Biochemist: The starting design is a nanobody (VHH) against Avd, a diversity-generating retroelement protein from Chloroflexota.

The target sequence: MSESPIFVKTYDLIQWLLPRTLKFSREYRFALAVPIQNHAFALQRCLIEAARANEKRETAYHLRQADVELTLLRYKIRLSRDLRVLNFQGYEHAGRLIDEVGRLLGGWMKQRGVDDAKAS

The starting nanobody: QVQLQESGGGLVQPGGSLRLSCSASGSLSSMILVGWYRQALGKQRELVANIFGLSETNYIDSVKGRFTISRDNAKNMVYLQMNSLKPEDTAVYFCNAIQFGGSPSEESTQYWGQGTQVTVSS

The predicted pose of the binder on its target:
């Protein structure tokens, strides 16, 4: 069974993030590590819901939620670098994984007309 | 440049309530993350609750349902309402705020208050 690239790349992202965030110091475990993990799993859930939705409006809703989760993840990854729980190399790698999911998500959203927030 | 000052700590009986306040000397609205940490004697400092952005709250499991964090950007205040207090909640409570740098390449600035003691004892 073949998977759409976005699900493969989302799994790659989760697979990298989970062990890395488990190494965060205790001070930032619940402030950053757990929220990061939750965003990554919520992103995956949103994408699955979007793929299984029967109506275009429901698909659009889940894609917008996926975009929100990916955006929040990006912010918290940046914060992890700034608070030194993720070194520069880890920050750059996480960024590349996030960007790849973001590129695929952006393409899916454009295909459905979802990212046109000012569409009249 | 931003100074944080906590108030509202004190001695309370188990089951009681306290409301902690954190006053910021600068604009709180510029802070991407605000929150409360606590440090019990002989232990490492731990998160209690935070707010990311305007409304995304996060709590550690031991305080869920008992504590409520809020922020009032107009008054530059962060609050922690602590209900159903237990002896295990005894700690120094610290206000924390984090401001993003002006661009992704600029580092964030972290601010800490000096702490306020909360003691829950029979």
């Amino acid at each position: 069974m073949s998977e759409s690239p976005i699900f493969v790349k989302t799994y790659d992202l989760i697979q990298w993030l989970l062990p890395r965030t488990l190494k965060f110091s205790r001070e930032y475990r619940f402030a950053l590590a757990v929220p990061i993990q939750n965003h990554a799993f919520a992103l995956q859930r949103c994408l699955i819901e979007a793929a299984r939705a029967n109506e275009k409006r429901e698909t659009a809703y889940h894609l917008r939620q996926a975009d929100v989760e990916l955006t929040l993840l990006r912010y918290k990854i940046r914060l992890s670098r700034d608070l030194r729980v993720l070194n520069f190399q880890g920050y750059e790698h996480a960024g590349r994984l996030i960007d790849e999911v973001g590129r695929l998500l952006g393409g899916w959203m454009k295909q459905r007309g979802v990212d046109d927030a000012k569409a009249s | 440049q931003v100074q944080l000052q906590e108030s509202g700590g004190g001695l309370v009986q188990p089951g009681g309530s306290l409301r902690l306040s954190c006053s910021a000397s600068g604009s709180l609205s510029s802070m991407i993350l605000v929150g409360w940490y606590r440090q019990a004697l002989g232990k490492q400092r731990e998160l209690v609750a935070n707010i990311f952005g305007l409304s995304e709250t996060n709590y550690i499991d031991s305080v869920k349902g008992r504590f409520t964090i809020s922020r009032d950007n107009a008054k530059n205040m962060v609050y922690l309402q602590m209900n159903s207090l237990k002896p295990e909640d005894t700690a120094v409570y610290f206000c924390n705020a984090i401001q993003f740098g002006g661009s992704p390449s600029e580092e964030s600035t972290q601010y800490w208050g000096q702490g306020t003691q909360v003691t829950v004892s029979s």

How does it sit on Avd?

Structural biologist: Every outcome here comes from scoring a predicted interface, so structures and outcomes alike are computed, not measured. Numbering runs sequentially along each chain, without an antibody scheme.

The binder's CDR3 loop lies along a target helix. Its I98 rests against target L79 and L83, and its F100 against Y75, R78 and L79. The backbone of binder G101 and S103 hydrogen bonds to target R78, and that of P104 to R81. Binder S108 hydrogen bonds to target D82, and E107 forms a salt bridge with R84.

In CDR2, F52 covers target L72, Y75 and K76, while E56 pairs with the charge of K76. The framework meets a target loop: binder Y37 and R45 at E27, L47 at F30 and A31, and I60 at F30.

Biochemist: Call the best design so far the template. What does S to L at position 108, in the binder's CDR3, do?

Structural biologist: Computed binding goes down sharply. Serine fits against target D82 and hydrogen bonds to it, whereas the leucine design has no reliable placement. Leucine lacks the hydroxyl and would bring nonpolar bulk beside a carboxylate, which probably suits this spot poorly.

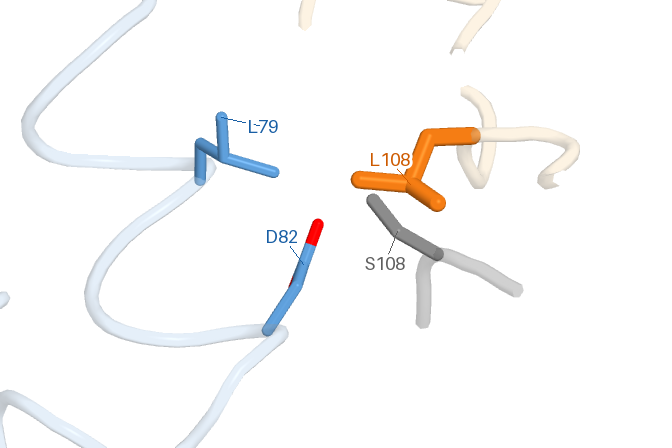
S to L at position 108 near target L79 and D82, with the old side chain gray, the new one orange and target residues blue. In every panel, a dashed line is a polar contact in that particular model; the discussion ignores those that don't recur across predictions.

Biochemist: What about N to G at position 58, in CDR2?

Structural biologist: That design scores above the template and replaces it. Asparagine only grazes target F30 and P35, and glycine makes no consistent contact, so no new interaction explains the gain. Removing the side chain may give the target loop room to settle.

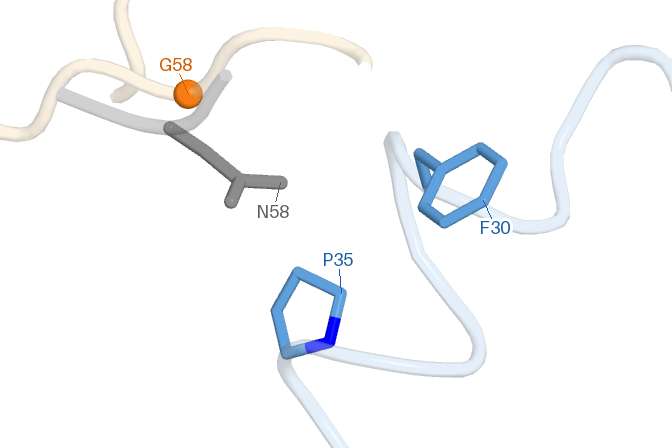
N to G at position 58, beside target F30 and P35.

Biochemist: With G58 carried forward, how does E to D at position 56 fare?

Structural biologist: It comes out far behind in the prediction. Glutamate forms a salt bridge with target K76; with aspartate, the binder's position becomes uncertain. The charge is the same but the side chain is one carbon shorter, suggesting that reach matters.

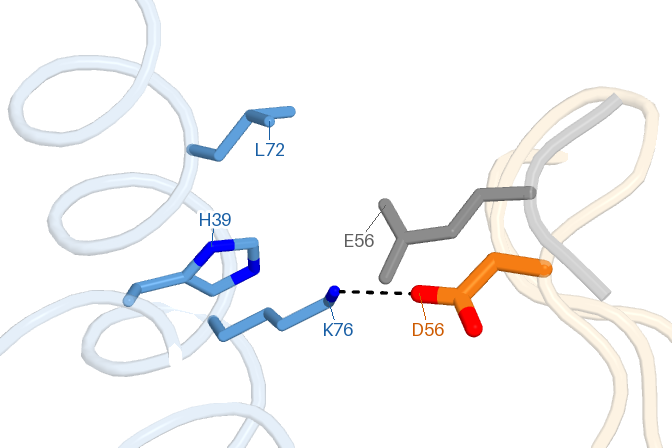
E to D at position 56, with target H39, L72 and K76.

Biochemist: And F to V at position 100, in CDR3?

Structural biologist: The substitution is predicted to destabilize the complex greatly. The phenylalanine ring spans target Y75, R78 and L79. A small, branched valine probably cannot cover that surface, though this design docks too uncertainly to show its contacts.

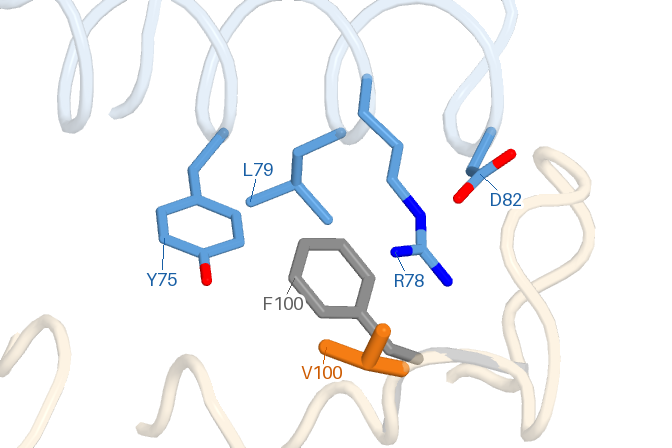
F to V at position 100, laid onto the earlier design's pose near target Y75, R78, L79 and D82.

Biochemist: Further along CDR3, what comes of Q to W at position 110?

Structural biologist: It scores far below the template. Glutamine brushes target Y28 and L83, and tryptophan leaves no dependable model of the complex. Those neighbors could suit an aromatic ring, but there may be too little room for a rigid indole.

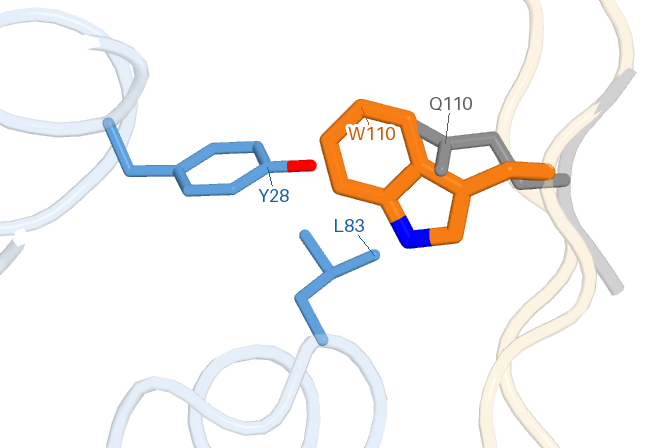
Q to W at position 110, overlaid on the earlier design's pose beside target Y28 and L83.

Biochemist: How about N to K at position 50, in CDR2?

Structural biologist: That is computed to be unfavorable. Asparagine lightly contacts target A31, while lysine reaches F30, P35 and K76 without engaging any firmly. Its extra bulk, or a positive charge near K76, could be the cost.

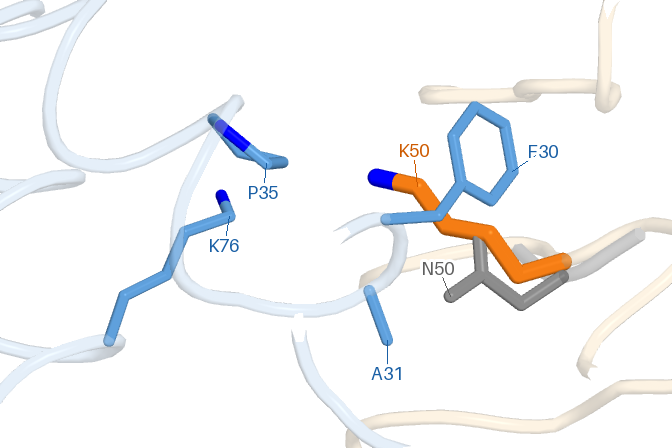
N to K at position 50, among target F30, A31, P35 and K76.

Biochemist: And N to L at position 50?

Structural biologist: Computed binding goes down here too, so N50 stays. The light contact with target A31 gives way to an unresolved arrangement. Since charged and nonpolar replacements both lose, I infer a preference for a compact, neutral polar residue.

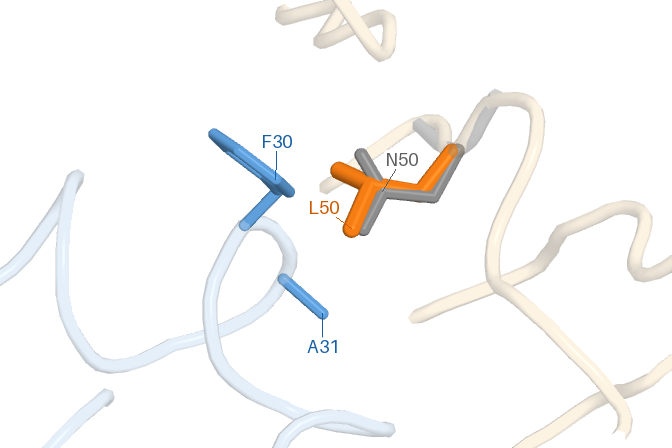
N to L at position 50, placed on the earlier design's pose by target F30 and A31.

Biochemist: What happens with I to L at position 98, in CDR3?

Structural biologist: It comes out ahead in the prediction and becomes the template. In the outgoing template, isoleucine leans on target L83; leucine meets both L79 and L83. Moving the branch one carbon outward seems to fit this hydrophobic pair better. The framework gains too: binder Y37 hydrogen bonds to target Y28, and binder L47 settles against E27 and Y28.

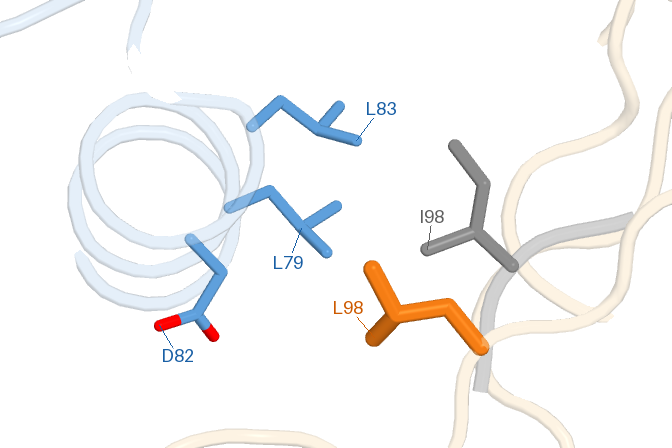
I to L at position 98, with target L79, D82 and L83.

Biochemist: On the template with G58 and L98, what does P to Y at position 104 do?

Structural biologist: It is computed to be strongly unfavorable. The proline backbone hydrogen bonds to target R81, but the tyrosine design cannot be placed with confidence. Proline restricts backbone rotation and may hold CDR3 in a shape that presents this bond.

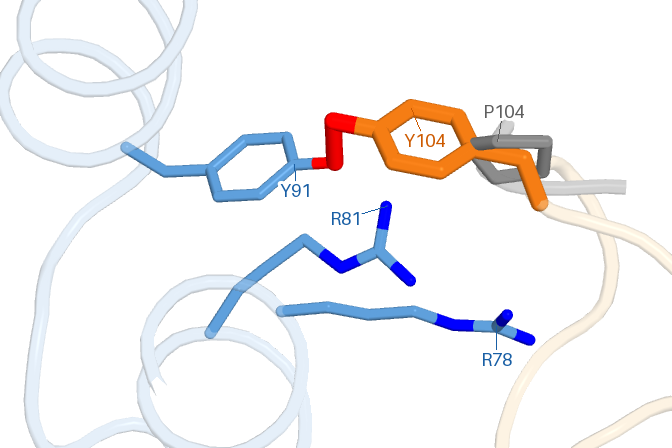
P to Y at position 104, near target R78, R81 and Y91.

Biochemist: And L to M at position 33, in CDR1?

Structural biologist: Computed binding goes up sharply, and M33 joins the template. Leucine rests on target L79, whereas methionine only skims L83. Binder L47 and I60 gain contact with target F30, while L47 loses its backbone hydrogen bond and packing with target E27, and binder D61 leaves F30. The local contacts don't explain so large a gain; flexible, unbranched methionine may let the framework seat better.

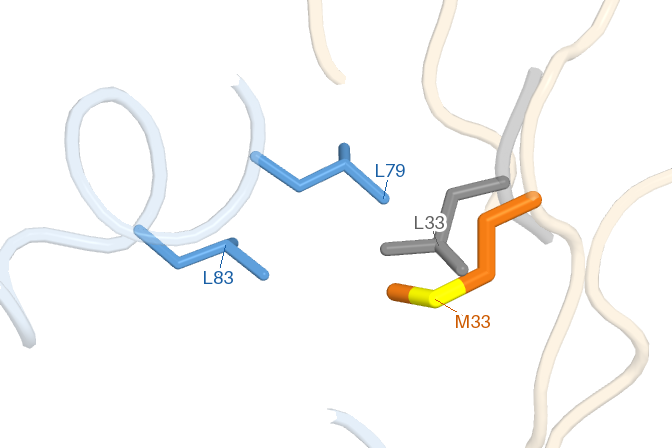
L to M at position 33, beside target L79 and L83.

Biochemist: With M33, G58 and L98 in place, how does S to D at position 108 fare?

Structural biologist: The design scores far below the template. Serine hydrogen bonds to target D82, and with aspartate no trustworthy arrangement emerges. Aspartate is larger and would set one negative charge against another, so crowding and repulsion are both plausible.

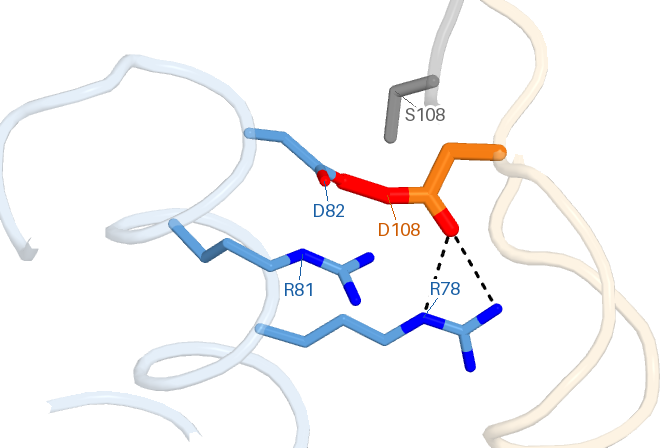
S to D at position 108, with target R78, R81 and D82.

Biochemist: What about F to Q at position 52, in CDR2?

Structural biologist: It is predicted to destabilize the complex substantially. Phenylalanine lies across target L72, Y75, K76 and L79. Glutamine keeps L79 and hydrogen bonds to K76 and the backbone of A31, but gives up L72 and Y75. Apparently those polar bonds cannot repay the loss of broad nonpolar burial.

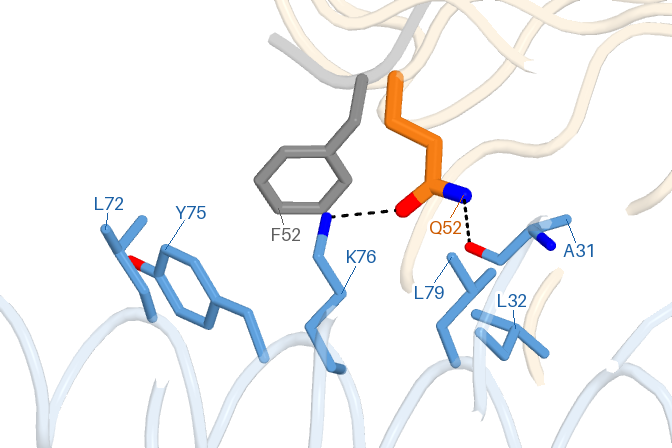
F to Q at position 52, among target A31, L72, Y75, K76 and L79.

Biochemist: How does P to Y at position 104 do now that the template has M33?

Structural biologist: It comes out behind in the prediction. Tyrosine makes only glancing contact with target R78 and Y91. The backbone hydrogen bond from position 104 to target R81 disappears, as does the one from binder E106, which fits proline organizing this stretch of loop.

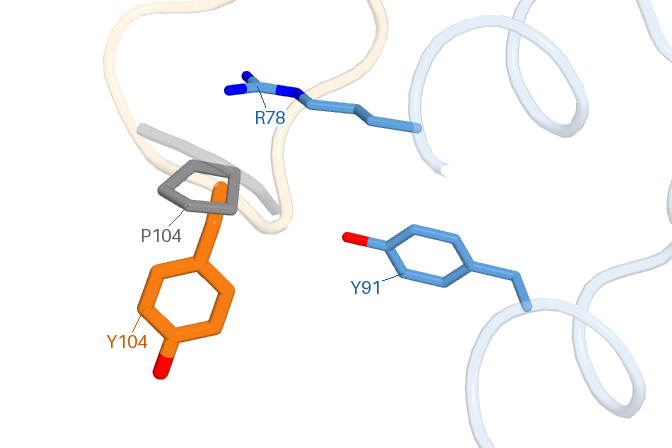
P to Y at position 104, next to target R78 and Y91.

Biochemist: And S to Y at position 108?

Structural biologist: Computed binding goes down steeply. Serine's close fit against target D82 is replaced by an uncertain docking. Tyrosine also has a hydroxyl, but carries it beyond a large ring, probably too far out to make the same bond.

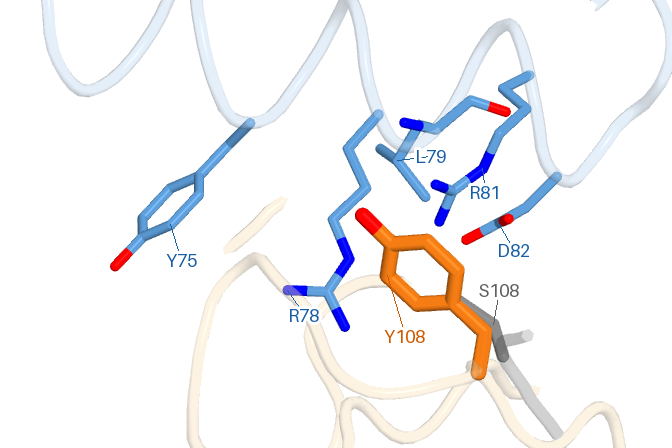
S to Y at position 108, laid onto the earlier design's pose near target Y75, R78, L79, R81 and D82.

Biochemist: What does G to N at position 58, restoring the starting residue, do?

Structural biologist: It scores below the template, so G58 stays. Glycine scarcely reaches target F30, while asparagine sits against F30 and A31. Binder L47 and I60 both lose F30 and shift to target E27, where L47 adds a backbone hydrogen bond. This largely reverses the rearrangement seen with M33, suggesting that F30 is better left to those hydrophobic framework residues.

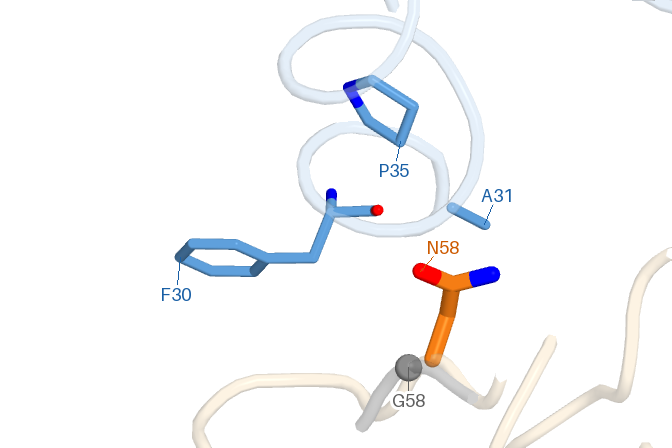
G to N at position 58, with target F30, A31 and P35.

Biochemist: How about F to N at position 100?

Structural biologist: That is computed to be highly unfavorable. Asparagine keeps the ring's contact with target R78 but loses Y75 and L79. A short polar amide seems a poor cover for their nonpolar surfaces.

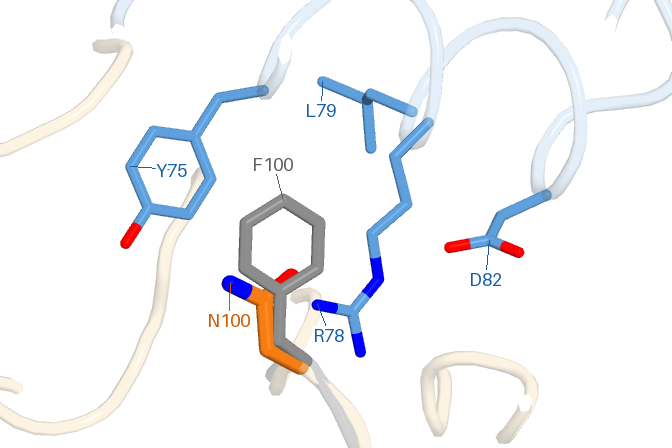
F to N at position 100, beside target Y75, R78, L79 and D82.

Biochemist: What comes of S to N at position 108?

Structural biologist: It falls far behind in the prediction, with no credible placement to compare against serine's bond to target D82. Asparagine is neutral and can donate hydrogen bonds, so charge alone cannot explain this position. Leucine, aspartate, tyrosine and asparagine are all larger than serine, which points to limited space.

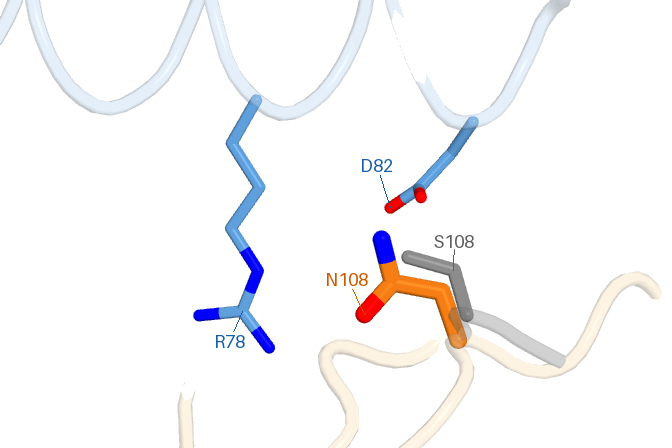
S to N at position 108, overlaid on the earlier design's pose by target R78 and D82.

Biochemist: And F to P at position 100?

Structural biologist: The substitution is predicted to destabilize the complex severely. Proline holds none of the ring's contacts with target Y75, R78 and L79, and binder L98 loses L79 too. Binder I32 picks up L79 and S108 adds a backbone hydrogen bond to target D82, without making up the difference. As with valine and asparagine, the missing aromatic surface is the likely cause, and proline may also bend the loop.

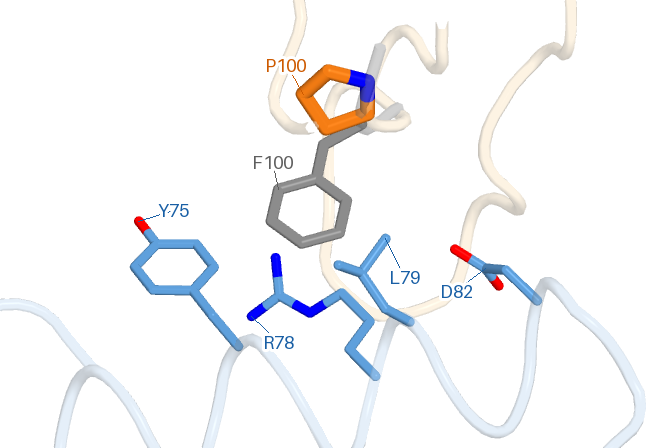
F to P at position 100, near target Y75, R78, L79 and D82.

Biochemist: Which design is best overall?

Structural biologist: The one combining L to M at position 33, N to G at position 58 and I to L at position 98. It scores far above the starting design, and its interface is predicted with confidence.

Its sequence: QVQLQESGGGLVQPGGSLRLSCSASGSLSSMIMVGWYRQALGKQRELVANIFGLSETGYIDSVKGRFTISRDNAKNMVYLQMNSLKPEDTAVYFCNALQFGGSPSEESTQYWGQGTQVTVSS

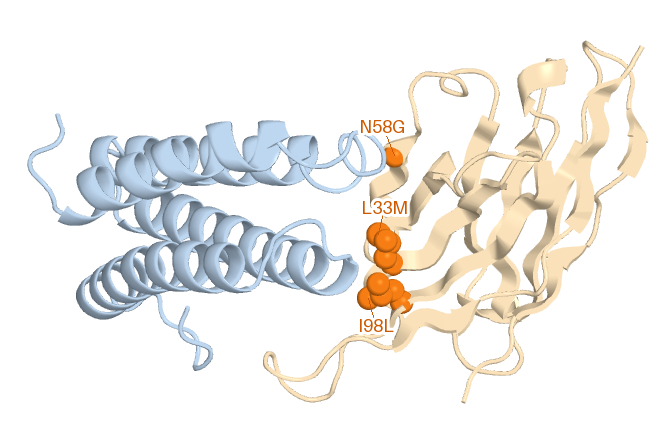
The whole final complex, with the target pale blue, the binder pale orange and side chains that differ from the start as orange spheres.

Biochemist: So what does this target want from a binder?

Structural biologist: The predictions favor hydrophobic cover for the helical patch of target L72, Y75, L79 and L83, supplied by phenylalanines at binder positions 52 and 100 and leucine at 98. Around it they favor well-fitted polar contacts: glutamate at 56 to reach target K76, a small serine at 108 against D82, and proline at 104, where the CDR3 backbone meets R78 and R81. Binder E107 also pairs with target R84, though no substitution tests it.

At the target loop, the favored arrangement has binder L47 and I60 on F30, and binder Y37 bonded to Y28. Methionine at 33 and glycine at 58 help with little direct contact, perhaps by allowing that fit.

The predictions argue against removing either phenylalanine ring, shortening E56, enlarging S108, or putting tyrosine at 104, tryptophan at 110, or lysine or leucine at 50. They also favor judging a substitution across the whole interface, because a residue that gains contacts can cost its neighbors theirs.